# Designing an antibody Fv against a HicB-like antitoxin

A tyrosine on an acid-rich helix marked the binding site on this target, a HicB-like antitoxin domain-containing protein from Lachnospiraceae. Every structure described here, and every gain, loss or lack of effect, was computed rather than measured.

Target sequence: MTYYYPAVIRKKEDGYRVDVIDLEDCYGEGKTKEEALEDARYAGVNWLLVESEESMDFPRQTHLDDIVLGEGEEKTMLAFLMPKEGWDE

Starting Fv: VH: QVQLVQSGAEVKKPGASVKVSCKVSGYTDTPYAIHWVRQAPGKGLEWMGGFFTRRGKAIYAQKFQGRVTMTEDTSTDTAYMELSSLRSEDTAVYYCATDNPGTGALFAFDPWGRGTLVTVSS VL: QSALTQPPSASGSPGQSVTISCTGTSSFDIDSPYLSWYQQHPGKAPKLMIYEASKRPSGVPDRFSGSKSGNTASLTVSGLQAEDEADYYCSSLGFGPDLYVFGTGTKVTVL

In silico complex, binder last:
Amino acid sequence: MTYYYPAVIRKKEDGYRVDVIDLEDCYGEGKTKEEALEDARYAGVNWLLVESEESMDFPRQTHLDDIVLGEGEEKTMLAFLMPKEGWDE
Amino acid sequence: QVQLVQSGAEVKKPGASVKVSCKVSGYTDTPYAIHWVRQAPGKGLEWMGGFFTRRGKAIYAQKFQGRVTMTEDTSTDTAYMELSSLRSEDTAVYYCATDNPGTGALFAFDPWGRGTLVTVSS
Amino acid sequence: QSALTQPPSASGSPGQSVTISCTGTSSFDIDSPYLSWYQQHPGKAPKLMIYEASKRPSGVPDRFSGSKSGNTASLTVSGLQAEDEADYYCSSLGFGPDLYVFGTGTKVTVL
Repeated sequence: MTYYYPAVIRKKEDGYRVDVIDLEDCYGEGKTKEEALEDARYAGVNWLLVESEESMDFPRQTHLDDIVLGEGEEKTMLAFLMPKEGWDE
Repeated sequence: QVQLVQSGAEVKKPGASVKVSCKVSGYTDTPYAIHWVRQAPGKGLEWMGGFFTRRGKAIYAQKFQGRVTMTEDTSTDTAYMELSSLRSEDTAVYYCATDNPGTGALFAFDPWGRGTLVTVSS
Repeated sequence: QSALTQPPSASGSPGQSVTISCTGTSSFDIDSPYLSWYQQHPGKAPKLMIYEASKRPSGVPDRFSGSKSGNTASLTVSGLQAEDEADYYCSSLGFGPDLYVFGTGTKVTVL
């Protein structure tokens, strides 16, 4: 099952930070943009896995067009590949 | 290099509790989770649960639900696993492990602690 | 019982190849990118050999390779050496009673 959430890419002094804005305190960091995006993808899957222990009622995704960027910021949609449900019953 | 330094071996009686520590040493990014895996003598690896440090929550394997508590002290970078109501079949080596910061992959455990032997005998 | 089944043992002579299977049950789909393989020598902690089904961490020789087809993953050790004698475990994230599981383990003997 794949879930999609928007993220904001922010340049930092020593690299990049990517915030998954609809998931509370969910972010990735890295020296390159690509590393920060990868870290954010793993952080997002981790976030959703923990949340799924309580409820599958995940946060509503913000539409990309509704995201207001600061100077030098970028936005993108991230895909979060969740494991298939393992129950046979 | 990141290292996970575990507390020393323990000998316990049935019905007691044990609390094993796992200190993160070295320079690292915050891991996604710190996991606990045990291995009884001559047996396979058994995932007990993980403390998901970025979420501040633990997820436990069903077998241990109600007997195990996993926590972290961020001021000392130390994770803890406490197992209560010990039985002889809880005799095992208890490992902590974390997601590999170099790979960034979830549930790809590297590094591992060296293990803590817990012996439960009457 | 583990949701991931491995053969209890496998063996080969030096220089040969050994392939270890890891098969999920009907209620456990290992189609996930969260499949890993670990090597464990006696008295030592496990070592990550393969992650994301087929990727090698830095420092793991390329004679260790992983693959997956359907609900079966495979670890192949080519150019078998004496130090490859160890226990090998697959592992996977999945949905079931437990979030994460290890396979039943395979003892590899170098003849």

Binder residues carry H: (heavy chain) or L: (light chain), target residues have no prefix, and numbering is sequential along each chain. Initially, H:Tyr32 and H:Leu106 lay against that tyrosine, Tyr42, while CDR-H2 covered Val50 and the light chain met Leu49, Pro83 and Lys84. Each mutant was compared with its parent, the best design so far.

1. H:F52E + H:G104I + L:P33Y was predicted to destabilize the complex greatly. In the parent, H:Phe52 rested on Asn46 and Val50, H:Gly104 grazed Tyr42, and L:Pro33 met Leu81. The mutant could not be placed reliably, so its contacts were unknown. A carboxylate beside nonpolar Val50 was a plausible liability, but no substitution could be blamed individually.

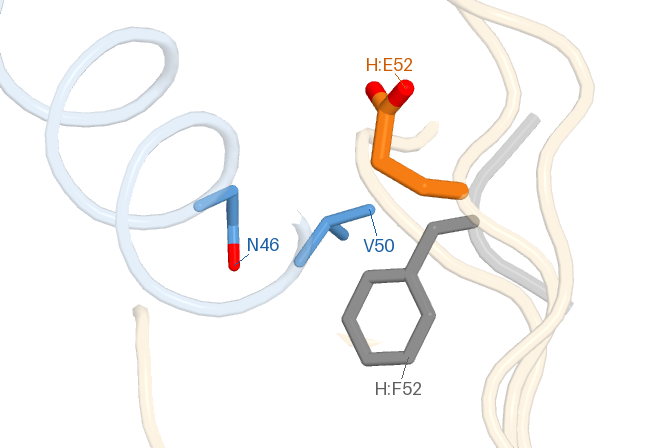
H:F52E is shown near Asn46 and Val50, with the old side chain gray, the new one orange and target residues blue. Here and below, any dashes link polar atoms that lie close in one sampled model; the discussion ignores those that don't recur across predictions.

2. L:L93I + L:L99T left computed binding about level. In CDR-L3, L:Ile93 preserved leucine's nonpolar contacts with Leu49 and Pro83, and position 99 remained marginal, with threonine only brushing Leu49 and Glu53. The parent was retained.

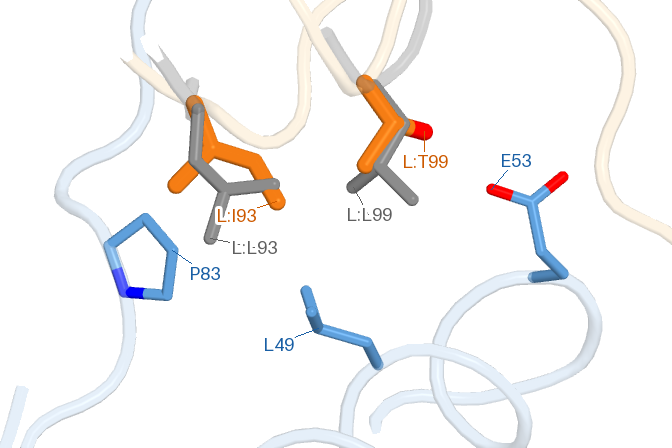
L:L93I + L:L99T is shown with Leu49, Glu53 and Pro83.

3. L:Y34M was equivalent to the parent by the score and was not kept. The CDR-L1 tyrosine had contacted Val45 and Pro83 and hydrogen-bonded to the Leu81 backbone, whereas methionine merely skimmed Val45. The contacts did not explain why this loss was tolerated.

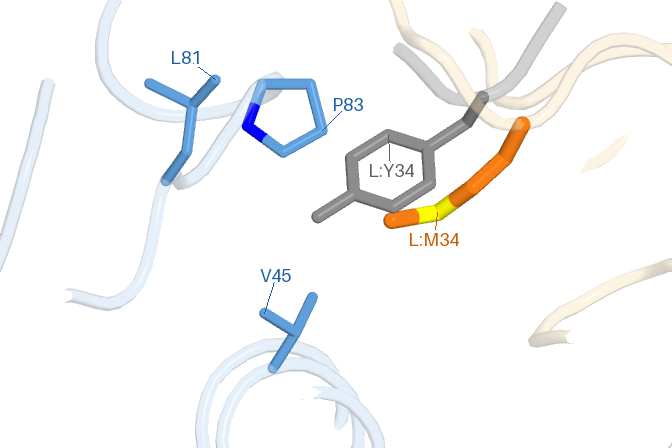
L:Y34M appears beside Val45, Leu81 and Pro83.

4. With H:A105V + L:E52N + L:G96D, computed binding went down. None of the new residues held a steady target contact. Replacing L:Glu52 removed a like charge near Glu38, but also a hydrogen bond to Tyr42, and H:Ala105's light touch on that ring vanished. Packing on Leu49 and Leu81 suffered elsewhere, leaving several possible causes.

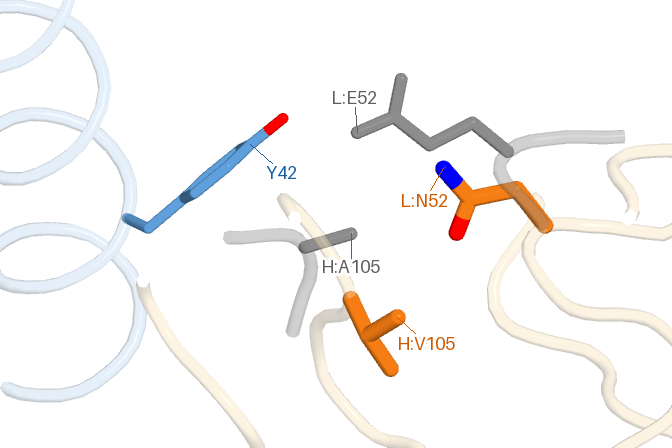
L:E52N + H:A105V is drawn with Tyr42.

5. H:F52V was expected to reduce affinity. Valine still reached Val50 but no longer Asn46, and the salt bridge from L:Asp31 to Lys84 also disappeared. This suggested that hydrophobicity alone was insufficient here: the ring could span neighboring turns of the helix.

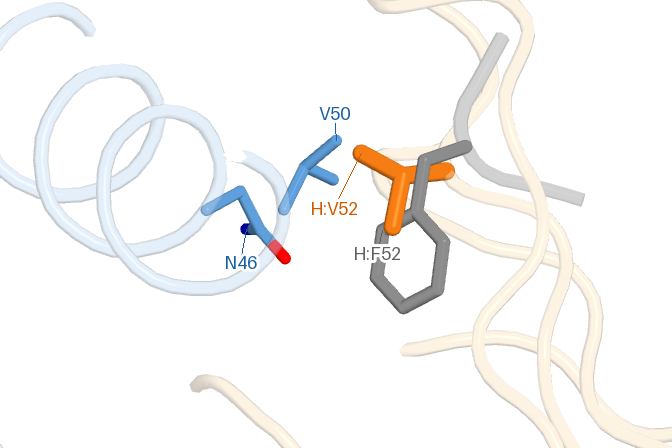
H:F52V is shown against Asn46 and Val50.

6. H:I59S was inferior by the score, so the starting design remained the parent. Serine exchanged isoleucine's packing on Val50 and Glu53 for a hydrogen bond to Glu53. Such bonds compete with water, and this one probably could not repay the lost nonpolar contact.

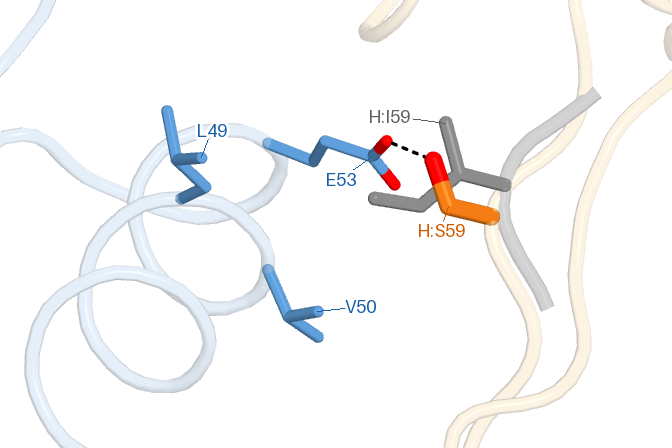
H:I59S appears with Leu49, Val50 and Glu53.

7. H:L106Y + L:Y34F was predicted to stabilize the complex and became the parent. In CDR-H3, leucine had covered Tyr42, Val45 and Asn46; tyrosine lay along Glu38, Asp39 and Tyr42 and hydrogen-bonded to Asp39. L:Phe34 gave up the bond to the Leu81 backbone but nestled against Leu81, Met82 and Pro83. A hydroxyl plausibly suited the acidic patch and a bare ring the nonpolar one, though their contributions were not separated.

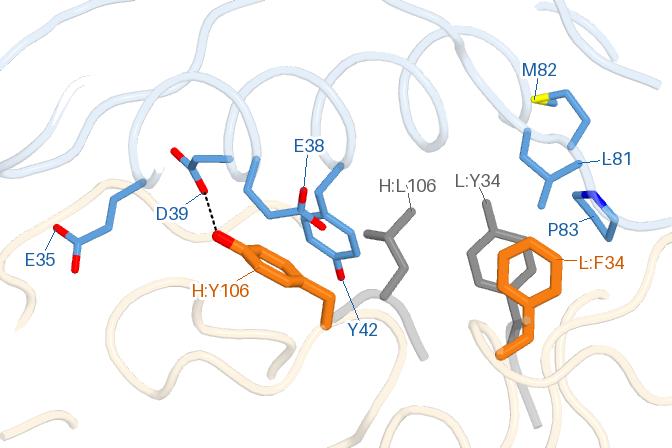
H:L106Y + L:Y34F is shown with Glu35, Glu38, Asp39, Tyr42, Leu81, Met82 and Pro83.

8. H:D29Q + L:L93W made little difference to predicted affinity and was dropped. Glutamine replaced a like-charge approach to Glu29 with a hydrogen bond to its backbone. Tryptophan kept Leu49 but lost Pro83, and H:Asp99 let go of Tyr42, so gains and losses may have cancelled.

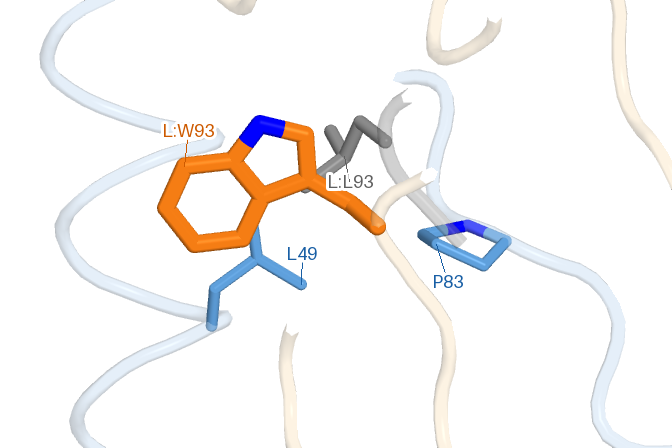
L:L93W is drawn beside Leu49 and Pro83.

9. For H:R54H + L:D29G, computed binding held steady, and the parent stayed. Histidine scarcely reached Tyr27, where arginine had both packed and bonded to the backbone, while glycine abandoned aspartate's contact with Lys84. Neither original side chain appeared essential.

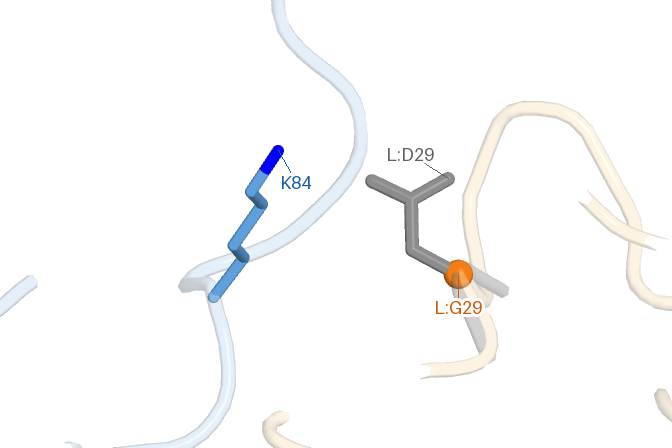
L:D29G is shown near Lys84.

10. H:P101R was expected to enhance affinity and was carried forward. The CDR-H3 proline had only grazed Asp39, whereas arginine formed a salt bridge with it. A long, positive side chain likely suited this acidic stretch, particularly as H:Arg54 had lost its own bridge to Asp39 in mutant 7.

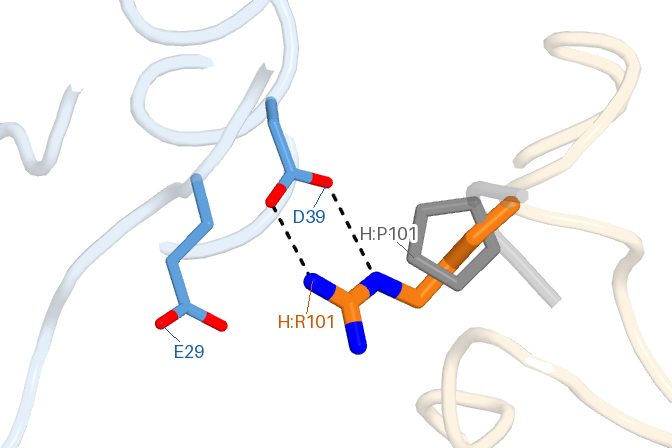
H:P101R appears with Glu29 and Asp39.

11. H:D29F was neutral by the score and was not adopted. Aspartate had no stable contact in this parent; phenylalanine leaned on Glu29, which also gained a salt bridge from H:Arg101. Added contacts thus did not guarantee a predicted benefit.

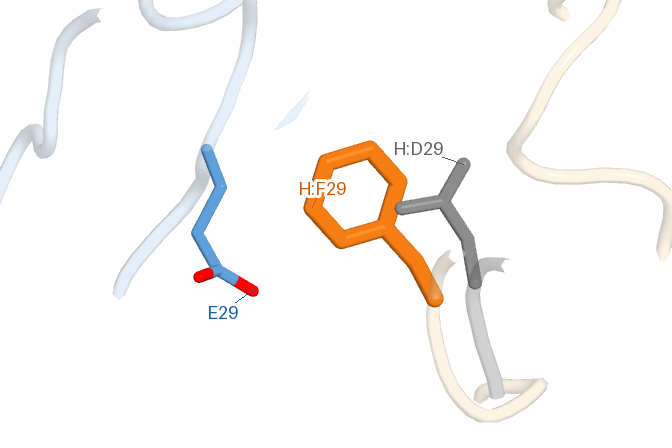
H:D29F is drawn next to the target's Glu29.

12. With H:A33V, computed binding went up, giving a new parent. Alanine had made no lasting contact, while valine lightly touched Tyr42 and Asn46, and neighboring H:Tyr32 gained packing on Asp39. The branched side chain may have filled a gap or steadied CDR-H1, since its direct contacts explained little.

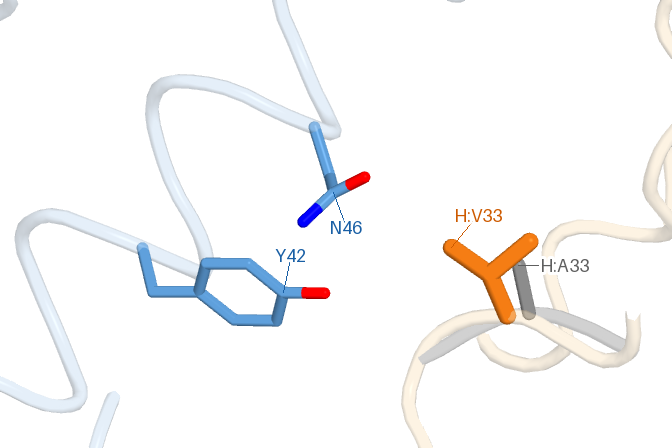
H:A33V is shown with Tyr42 and Asn46.

13. H:I59R was predicted neither to stabilize nor to destabilize the complex, and isoleucine stayed. Arginine lost Val50 but still lay against Glu53, adding a salt bridge there and a hydrogen bond to the Leu49 backbone. Unlike serine, it apparently had the reach and charge to compensate.

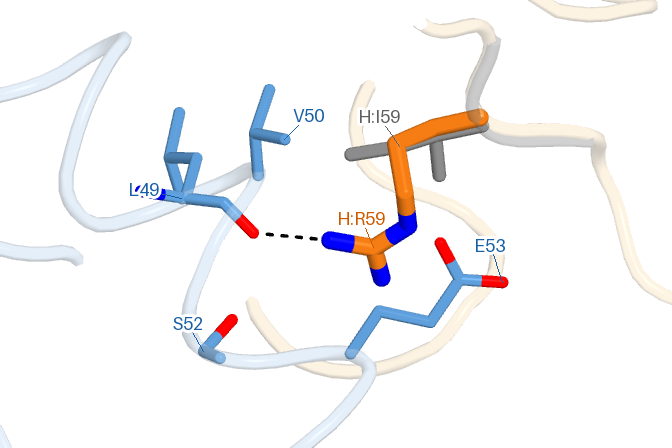
H:I59R appears among Leu49, Val50, Ser52 and Glu53.

14. H:G104T + L:L99R left expected affinity essentially unchanged and was set aside. Threonine lost glycine's faint contact with Glu38. Arginine maintained leucine's packing on Leu49 while adding a hydrogen bond to Ser52 and a salt bridge to Glu53. The cost of stripping water from these groups may have offset the new bonds.

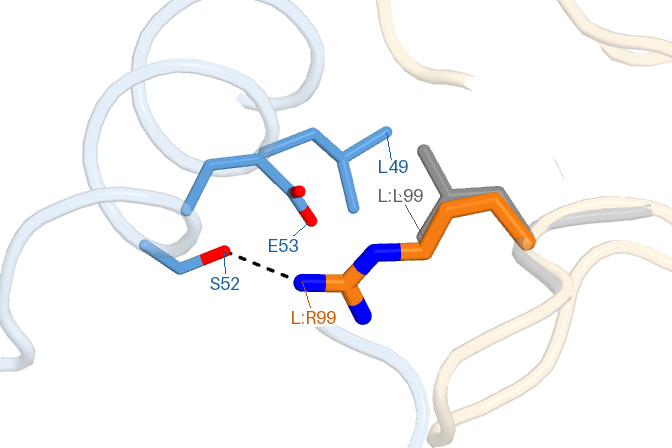
L:L99R is drawn with Leu49, Ser52 and Glu53.

15. H:D29F + L:F28Y + L:F95W was superior by the score and was kept. Where L:Phe95 had rested on Lys84, tryptophan spread across Tyr3, Leu49, Ser52, Met56, Phe58, Met82, Pro83 and Glu85. It hydrogen-bonded to Ser52 and, through its backbone, to Trp87. From previously unengaged positions, L:Tyr28 reached Trp87 and H:Phe29 reached Glu29. Because H:D29F alone had been neutral, the light-chain pair probably mattered more, perhaps through the large indole filling a mostly nonpolar pocket, but neither was tested alone.

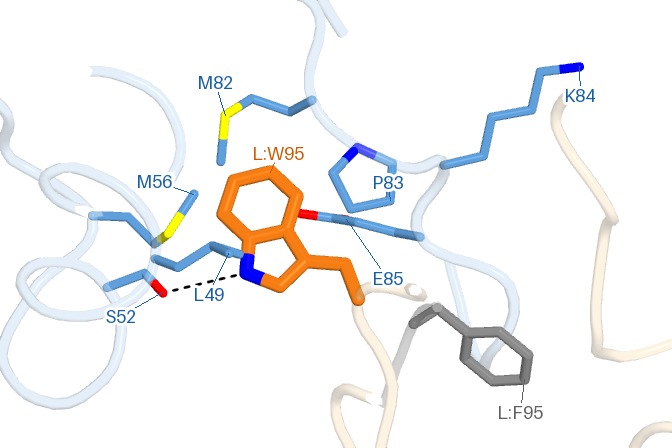
L:F95W is shown with Leu49, Ser52, Met56, Met82, Pro83, Lys84 and Glu85.

Mutant 15 was the best design overall, far superior to the start by the score and with a confidently predicted interface. It carried H:D29F + H:A33V + H:P101R + H:L106Y + L:F28Y + L:Y34F + L:F95W.

Final Fv: VH: QVQLVQSGAEVKKPGASVKVSCKVSGYTFTPYVIHWVRQAPGKGLEWMGGFFTRRGKAIYAQKFQGRVTMTEDTSTDTAYMELSSLRSEDTAVYYCATDNRGTGAYFAFDPWGRGTLVTVSS VL: QSALTQPPSASGSPGQSVTISCTGTSSYDIDSPFLSWYQQHPGKAPKLMIYEASKRPSGVPDRFSGSKSGNTASLTVSGLQAEDEADYYCSSLGWGPDLYVFGTGTKVTVL

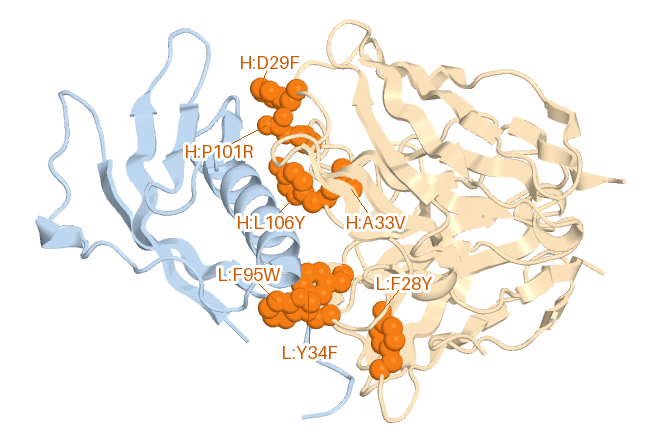
The final complex is shown with the target pale blue, the binder pale orange and side chains changed from the start as orange spheres.

Around Asp39 and Tyr42, the predictions favored a positive charge at H:101, hydrogen-bonding tyrosines at H:32 and H:106, and a small branched residue at H:33. Near Val50, they favored an aromatic ring at H:52 and a side chain at H:59 large enough to pack against the helix. Around Leu49 and the loop from Met82 to Trp87, they favored tryptophan at L:95, phenylalanine at L:34 and tyrosine at L:28, although these, like H:Tyr106, were assessed only in combinations. They argued against shrinking H:52 or H:59 and, less certainly, against an acid at H:52 or substitutions that loosened the hold on Tyr42. Extra salt bridges to Glu53 brought no predicted advantage.